Engineer: How does a nanobody grip a surface that mixes acidic side chains, small hydrophobic patches and exposed loop backbone? The target is a STAS domain-containing protein from Rhodobacterales.

Target sequence: MTTNPPPYHLAAVMTPEDCEKLHGYLNAAYESAIMINCGAVTRLPGLAAQLLVMAHKSWQQRGFDFALSDISPACADSLETLGLQQLLAQKGAAE

Starting nanobody: QVQLQESGGGLVQAGGSLRVSCAASGRGFRYLDMAWFRQAPGKEREFLAAMDSDGRTHYGDSVRGRFTISRDYAKNSVDLQLDGLRPEDTAVYYCAASYGVRYLRYVNSYYYWGQGTQVTVSS

The predicted pose of the binder on its target:
């Protein structure tokens, strides 16, 4: 059946250019479940966080899985500081 | 930051039971994937059990049927009930957690670790 795109790996600190690349990935994966790997993140800037919030909402509304994976402590701290703890929610896909 | 604190270890006779608890600090407890490992002297850390943030449970082969993992959302804790204990179960028991864990049995999947609680089983 349909295969999901490979995970998108966030940069350690997302630049505006990195956010454009992320936005392109999201557009290309619009009809797919997606996974965004956060293992390299040392700080999550507000623009990147906004894109993730918008993506989470869009995927949830359309019924496709959206997951952040391998969430570094720095990424989790950034999300918590921004009041976005709900993005830490896991779909039951862990093995 | 997430901080984990184990409790409930101690000395118990073979065949006995013990309950170890892992309290997590912070409001994000419900989103954590959490696991129990143990380490006997001179050995590598061994996976015992995990509970993902959706409440699904996973057990290591050596403890299946004897240990039971549960989550207490009111106490922000994940507990491991240890039944049918044997001297071979003597170890330091560690709680581990992370967000977005893909492989629950793997030590390197977990960023947050407790200090451990000693379980000693006498014959």
């Amino acid at each position: 059946m349909t295969t999901n795109p490979p995970p998108y790996h966030l940069a350690a600190v997302m630049t505006p250019e990195d956010c454009e690349k992320l936005h392109g990935y999201l557009n290309a994966a619009y009809e797919s479940a997606i996974m965004i790997n956060c293992g390299a993140v040392t700080r999550l800037p507000g623009l990147a966080a906004q894109l993730l919030v918008m993506a989470h909402k869009s995927w949830q509304q359309r019924g496709f899985d959206f997951a952040l994976s391998d969430i570094s402590p720095a990424c989790a701290d950034s999300l918590e500081t921004l009041g976005l703890q709900q993005l830490l929610a896991q779909k039951g896909a862990a093995e | 930051q997430v901080q984990l604190q184990e409790s409930g270890g101690g000395l118990v006779q073979a065949g006995g039971s013990l309950r170890v608890s892992c309290a997590a600090s912070g409001r994000g407890f419900r989103y954590l994937d959490m696991a129990w490992f143990r380490q006997a002297p001179g050995k590598e850390r061994e996976f015992l059990a995990a509970m993902d943030s959706d409440g699904r449970t996973h057990y290591g082969d050596s403890v299946r049927g004897r240990f039971t993992i549960s989550r207490d959302y009111a106490k922000n804790s994940v507990d491991l009930q240890l039944d049918g204990l044997r001297p071979e179960d003597t170890a330091v028991y560690y709680c581990a957690a992370s967000y977005g864990v893909r492989y629950l049995r793997y030590v390197n999947s977990y960023y947050y670790w407790g200090q451990g609680t000693q379980v000693t089983v006498s014959s």

Analyst: Every structure and outcome here is a model's prediction, unverified by measurement. Numbering runs sequentially along each chain, without an antibody scheme.

Engineer: In the binder's CDR2, R56 and H58 graze target A93 and A94, while Y103 in CDR3 rests on target E95. Is R56G/H58E/Y103P predicted to bind less well than the starting design?

Analyst: Yes, it is predicted to bind far less well, with no reliable pose. Proline may distort CDR3, or glutamate may repel the acidic target, but the effects are inseparable.

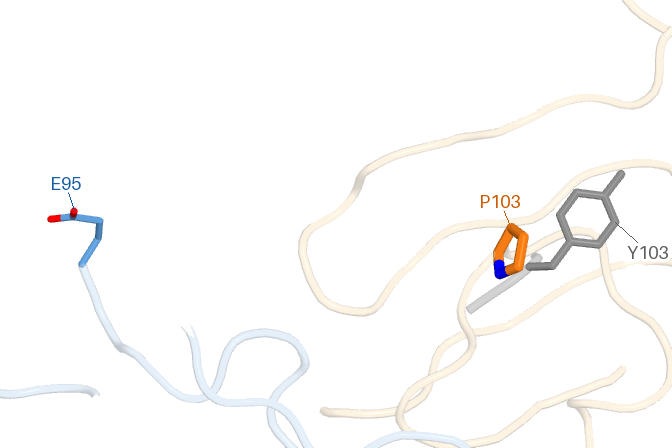
Y103P beside target E95, with the old side chain gray, the new one orange and the target blue. Each close-up shows one of several predicted models, with close polar atoms joined by dashes; some don't hold up in repeat predictions, and the text doesn't count them.

Engineer: Y112 in CDR3 lies against target P73. How does Y112I change predicted affinity?

Analyst: Predicted affinity falls sharply, and docking becomes uncertain. A flat aromatic ring probably covers proline better than a branched chain does.

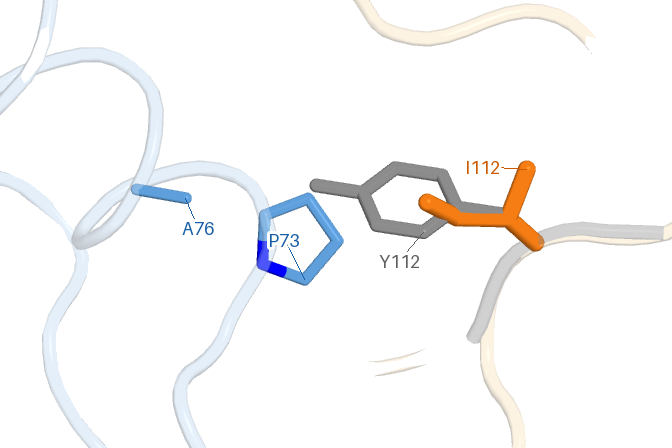
Y112I overlaid on the earlier pose, near target P73 and A76.

Engineer: Y31 in CDR1 touches target Q85, L88 and A89. Is Y31L predicted to be stronger, weaker or unchanged?

Analyst: Essentially unchanged, so tyrosine stays. Leucine keeps target L88 and A89, and binder L104 gains a backbone hydrogen bond with target E95. Nonaromatic packing seems sufficient here.

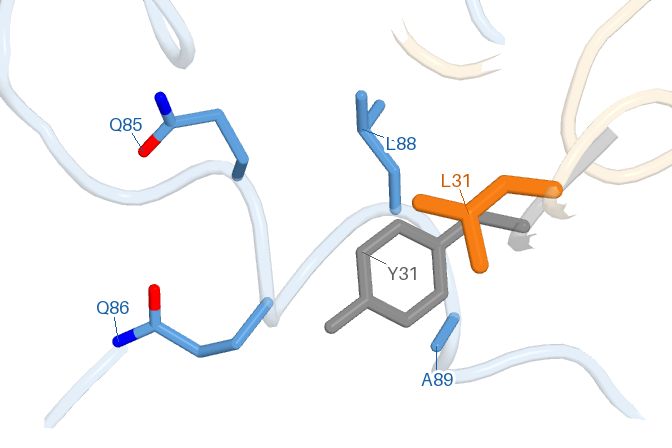
Y31L with target Q85, Q86, L88 and A89.

Engineer: R56S/H58K/Y103R revisits the positions beside target A93, A94 and E95. Is this mutant expected to bind less well?

Analyst: No, better binding is predicted, and this mutant becomes the running best. Binder S56 has no steady contact, but K58 packs against target E95 and R103 forms a salt bridge with it. Complementary charge plausibly helps, though no single substitution can take the credit.

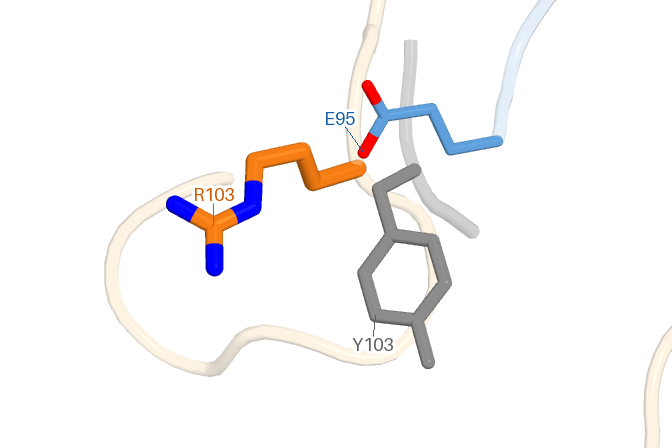
Y103R beside target E95.

Engineer: Binder D33 brushes target K91. Binder Y99 contacts target I71, A76 and L88, with a backbone hydrogen bond to I71, and binder Y111 covers target I71, S72 and P73. What does D33P/Y99V/Y111F do to predicted affinity?

Analyst: It falls steeply, leaving no dependable pose. Lost bulk at binder position 99 could contribute, as could proline's backbone constraint.

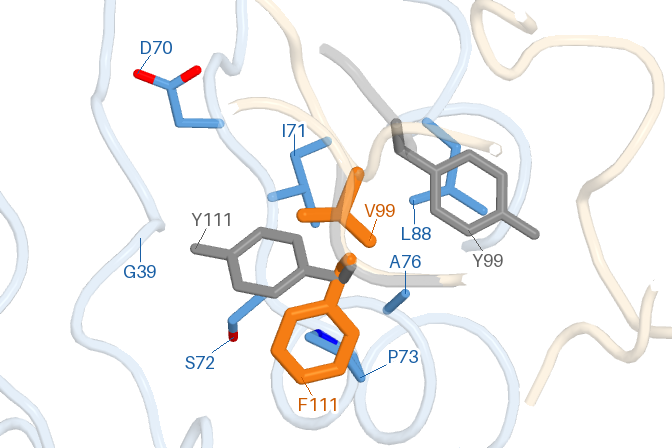
Y99V/Y111F overlaid on the earlier pose, near target I71, P73, A76 and L88.

Engineer: Binder S53 skims target K91, while binder K58 and R103 engage target E95. Sort the prediction for S53A/K58E/R103N: stronger, weaker or no change.

Analyst: A weaker predicted binder. None of the new residues holds a contact. Binder R102 loses its backbone bond to target E95 and binder L104 leaves target A94, although binder Y111 gains a hydrogen bond to target D70's backbone. The more negative charge probably disfavors the target's acidic tail.

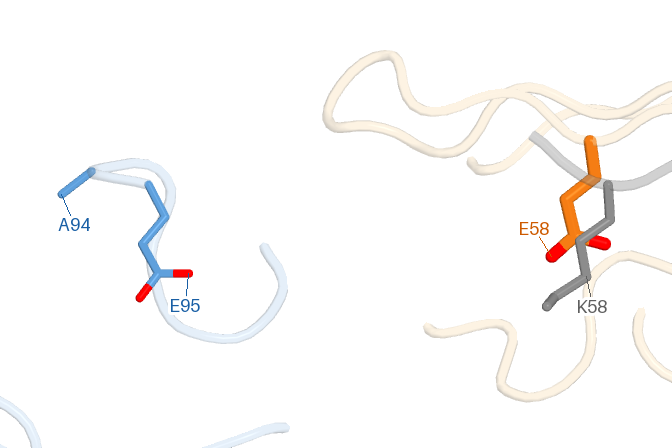
K58E near target A94 and E95.

Engineer: Binder Y99, G100 and R102 pair backbones with target I71, D70 and E95, respectively, and R102 also contacts target M35, S69 and D70. Would one expect Y99F/G100L/R102L to bind less well?

Analyst: Yes, it is expected to bind much less well, without a convincing pose. Replacing glycine may crowd the backbone pairing, though all three substitutions are suspects.

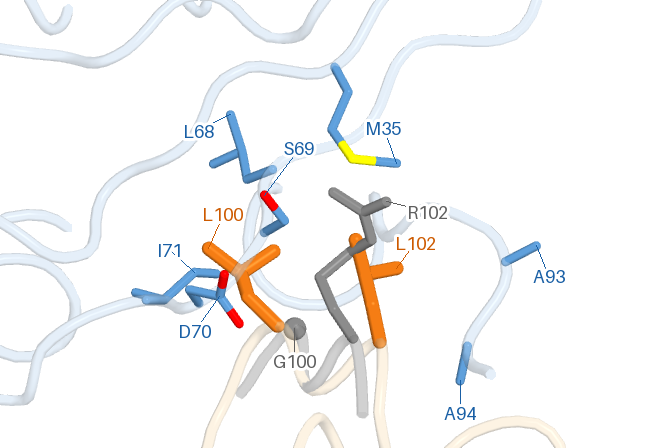
G100L/R102L overlaid on the earlier pose, near target M35, S69, D70 and I71.

Engineer: R103Y restores tyrosine where arginine forms the salt bridge to target E95. What happens to predicted affinity?

Analyst: It drops greatly, and placement becomes unreliable. Positive charge seems valuable here, but the starting design docks with tyrosine, so the surrounding sequence probably matters too.

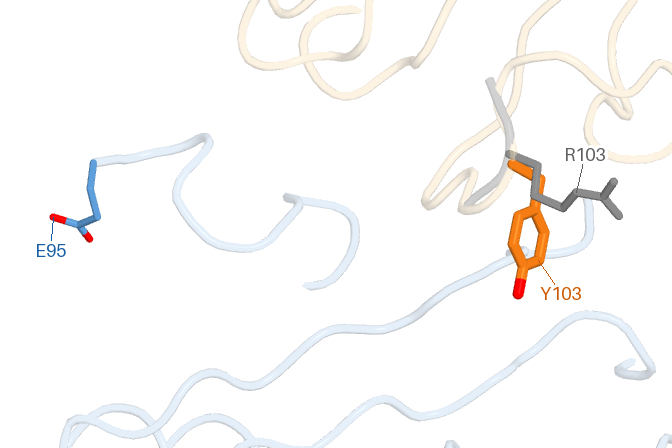
R103Y beside target E95.

Engineer: Y31F/K58N/Y112L alters the residues touching target L88 and A89, E95, and P73, respectively. Is the prediction stronger, weaker or unchanged?

Analyst: A far weaker predicted binder, with no trustworthy pose. Losing the ring at binder position 112 may suffice, given Y112I, but this mutant doesn't isolate it.

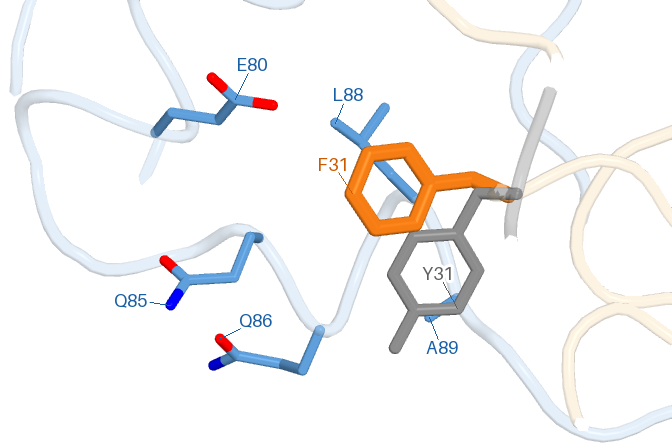
Y31F with target Q85, L88 and A89.

Engineer: Y99I/G100L/R102K returns to the residues paired with target I71, D70 and E95. Is it expected to bind less well than the running best?

Analyst: Yes, predicted binding is much weaker, and no clear pose emerges. Keeping a positive charge at binder position 102 is apparently not enough when these neighbors change.

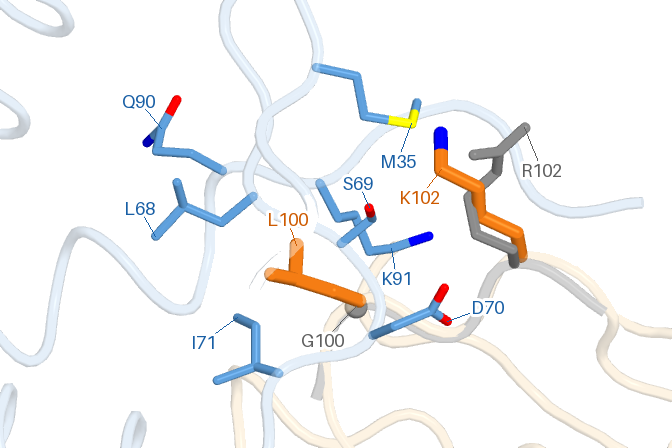
G100L/R102K overlaid on the earlier pose, near target M35, S69, D70 and I71.

Engineer: R103K replaces the arginine bridging to target E95. Describe the change in predicted affinity.

Analyst: Predicted affinity holds steady, and arginine stays. Lysine makes no lasting contact, suggesting that positive charge near this acidic region matters more than a particular salt bridge.

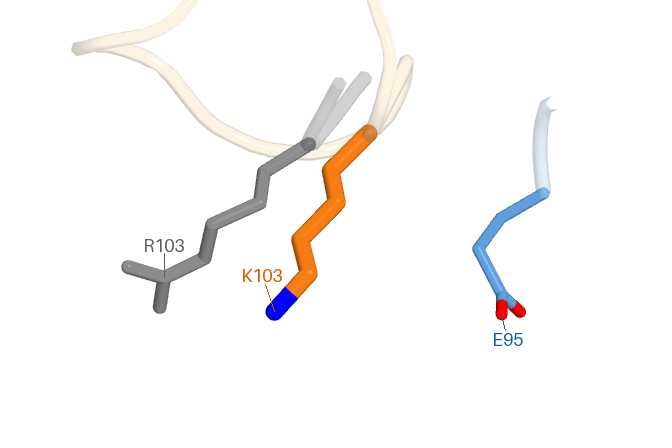
R103K beside target E95.

Engineer: Y99V alone changes the residue lying among target I71, A76 and L88. Which predicted bin: stronger, weaker or no change?

Analyst: Weaker by a wide margin, with no credible modelled pose. Valine is probably too short to span that hydrophobic patch.

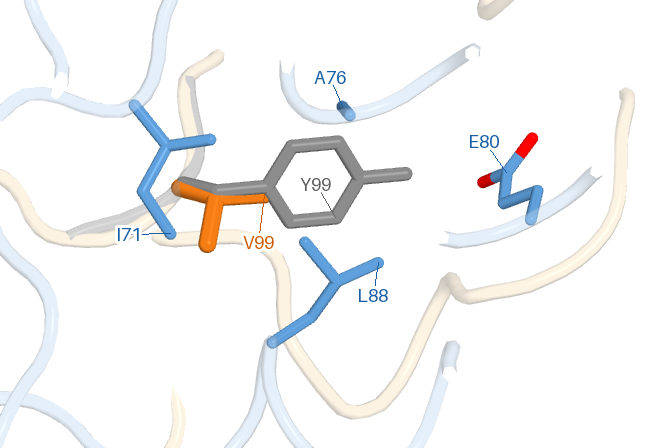
Y99V overlaid on the earlier pose, near target I71, A76 and L88.

Engineer: G28 in CDR1 scarcely reaches target E80. Would one expect G28S to bind less well?

Analyst: No, better binding is expected, making this the running best. Binder S28 hydrogen-bonds to target E80, and binder K58 gains a hydrogen bond to target E95's backbone. The small hydroxyl likely gives the E80 carboxylate a partner without crowding it.

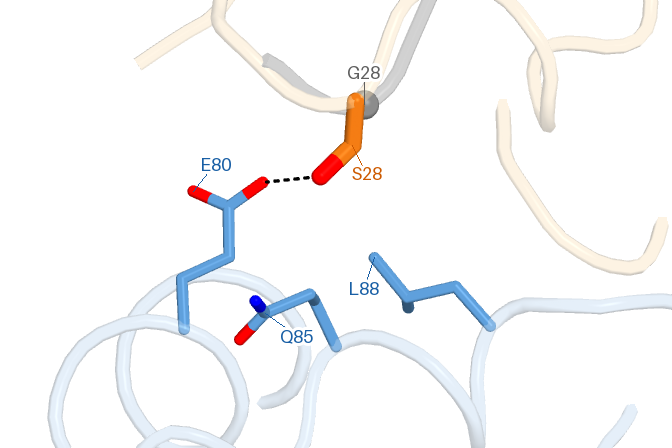
G28S with target E80, Q85 and L88.

Engineer: Binder Y111 now hydrogen-bonds to target G39's backbone, besides covering target I71, S72 and P73. How does predicted affinity respond to Y111H?

Analyst: It holds about level, so tyrosine remains. Histidine keeps only target S72 and P73. Binder S28 adds a backbone hydrogen bond to target E80, while binder K58 releases target E95. A smaller ring may suffice, or gains may offset losses.

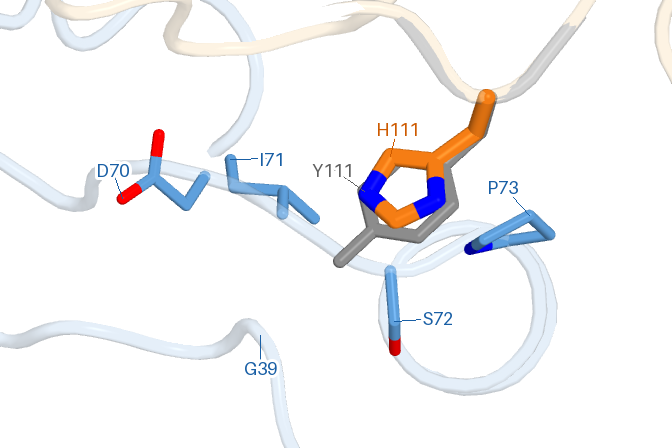
Y111H with target G39, I71, S72 and P73.

Engineer: D33 in CDR1 now grazes target Q90. Is D33S predicted to be stronger, weaker or unchanged?

Analyst: A stronger predicted binder, and the new running best. Serine still only grazes target Q90, and binder K58 loses its hydrogen bond to target E95, so the contacts don't explain the gain. Removing negative charge near an acidic target might help.

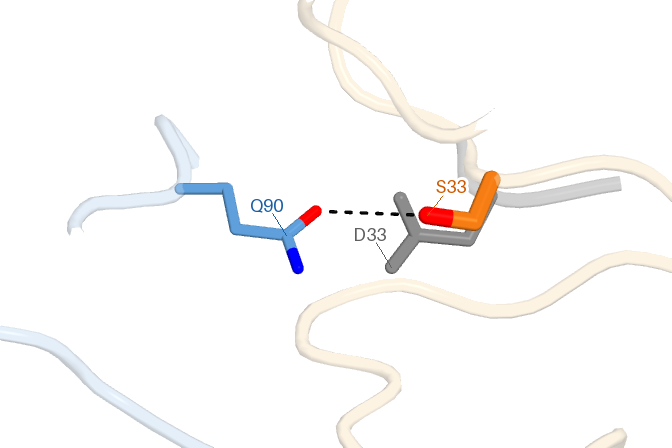
D33S beside target Q90.

Engineer: Binder R102 lies against target M35 and S69 and pairs backbones with target E95. Is R102V expected to bind less well?

Analyst: Yes, predicted binding is far weaker. Valine merely brushes target A93. Binder V101 takes over target M35 and S69 and pairs backbones with target L68, while the hydrogen bonds from binder residues 99 to 101 to target I71, D70 and Q90 vanish. Arginine's long side chain may keep the loop in register.

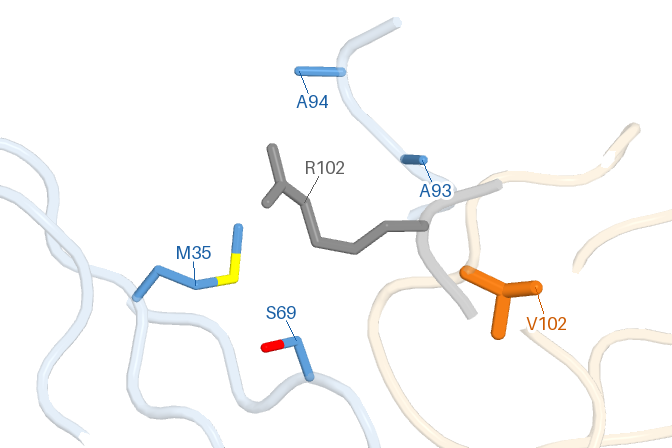
R102V with target M35, S69, A93 and A94.

Engineer: Y99W replaces the tyrosine contacting target I71, A76 and L88. What is the change in predicted affinity?

Analyst: Predicted affinity falls sharply. Tryptophan retains all three contacts and the backbone bond to target I71, so contacts offer no explanation. Its larger ring may fit less comfortably.

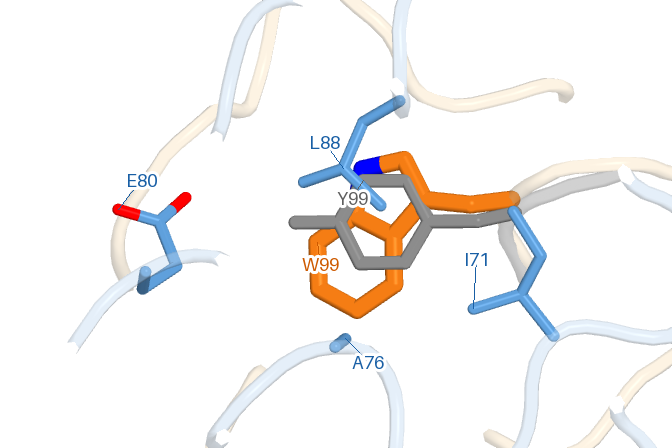
Y99W with target I71, A76, E80 and L88.

Engineer: Which design comes out best overall?

Analyst: The one carrying G28S/D33S/R56S/H58K/Y103R, predicted to bind far better than the start, with a confidently modelled interface.

Final sequence: QVQLQESGGGLVQAGGSLRVSCAASGRSFRYLSMAWFRQAPGKEREFLAAMDSDGSTKYGDSVRGRFTISRDYAKNSVDLQLDGLRPEDTAVYYCAASYGVRRLRYVNSYYYWGQGTQVTVSS

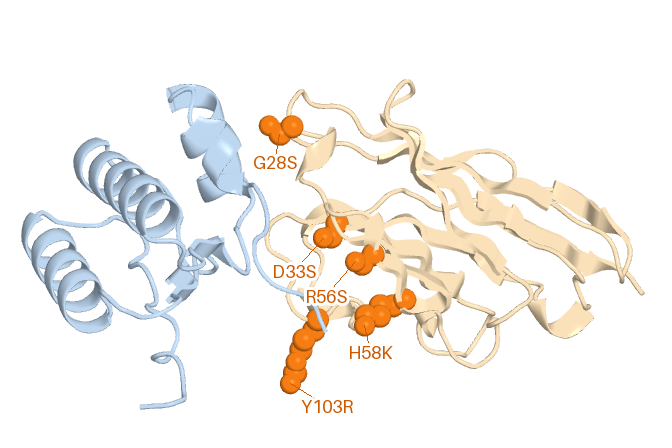
The final complex, with the target pale blue, the binder pale orange and side chains that differ from the start as orange spheres.

Engineer: What does this target want from a binder?

Analyst: The predictions favor a CDR3 whose backbone hydrogen-bonds to target D70, I71, Q90 and E95. That loop appears to need Y99 on the hydrophobic patch, R102 across target M35 and S69, and Y112 against target P73. Keeping binder G100 is prudent, though it is never changed alone.

Around that core, they favor serine at binder position 28, facing target E80, and serine over aspartate at 33. They also favor positive charge at binder position 103 and perhaps 58, although the R103 salt bridge is not among the final contacts. Binder positions 31 and 111 tolerate leucine and histidine, respectively. The predictions argue against adding acidic residues near the target's tail, resizing binder Y99, or putting branched aliphatic side chains at binder positions 102 and 112.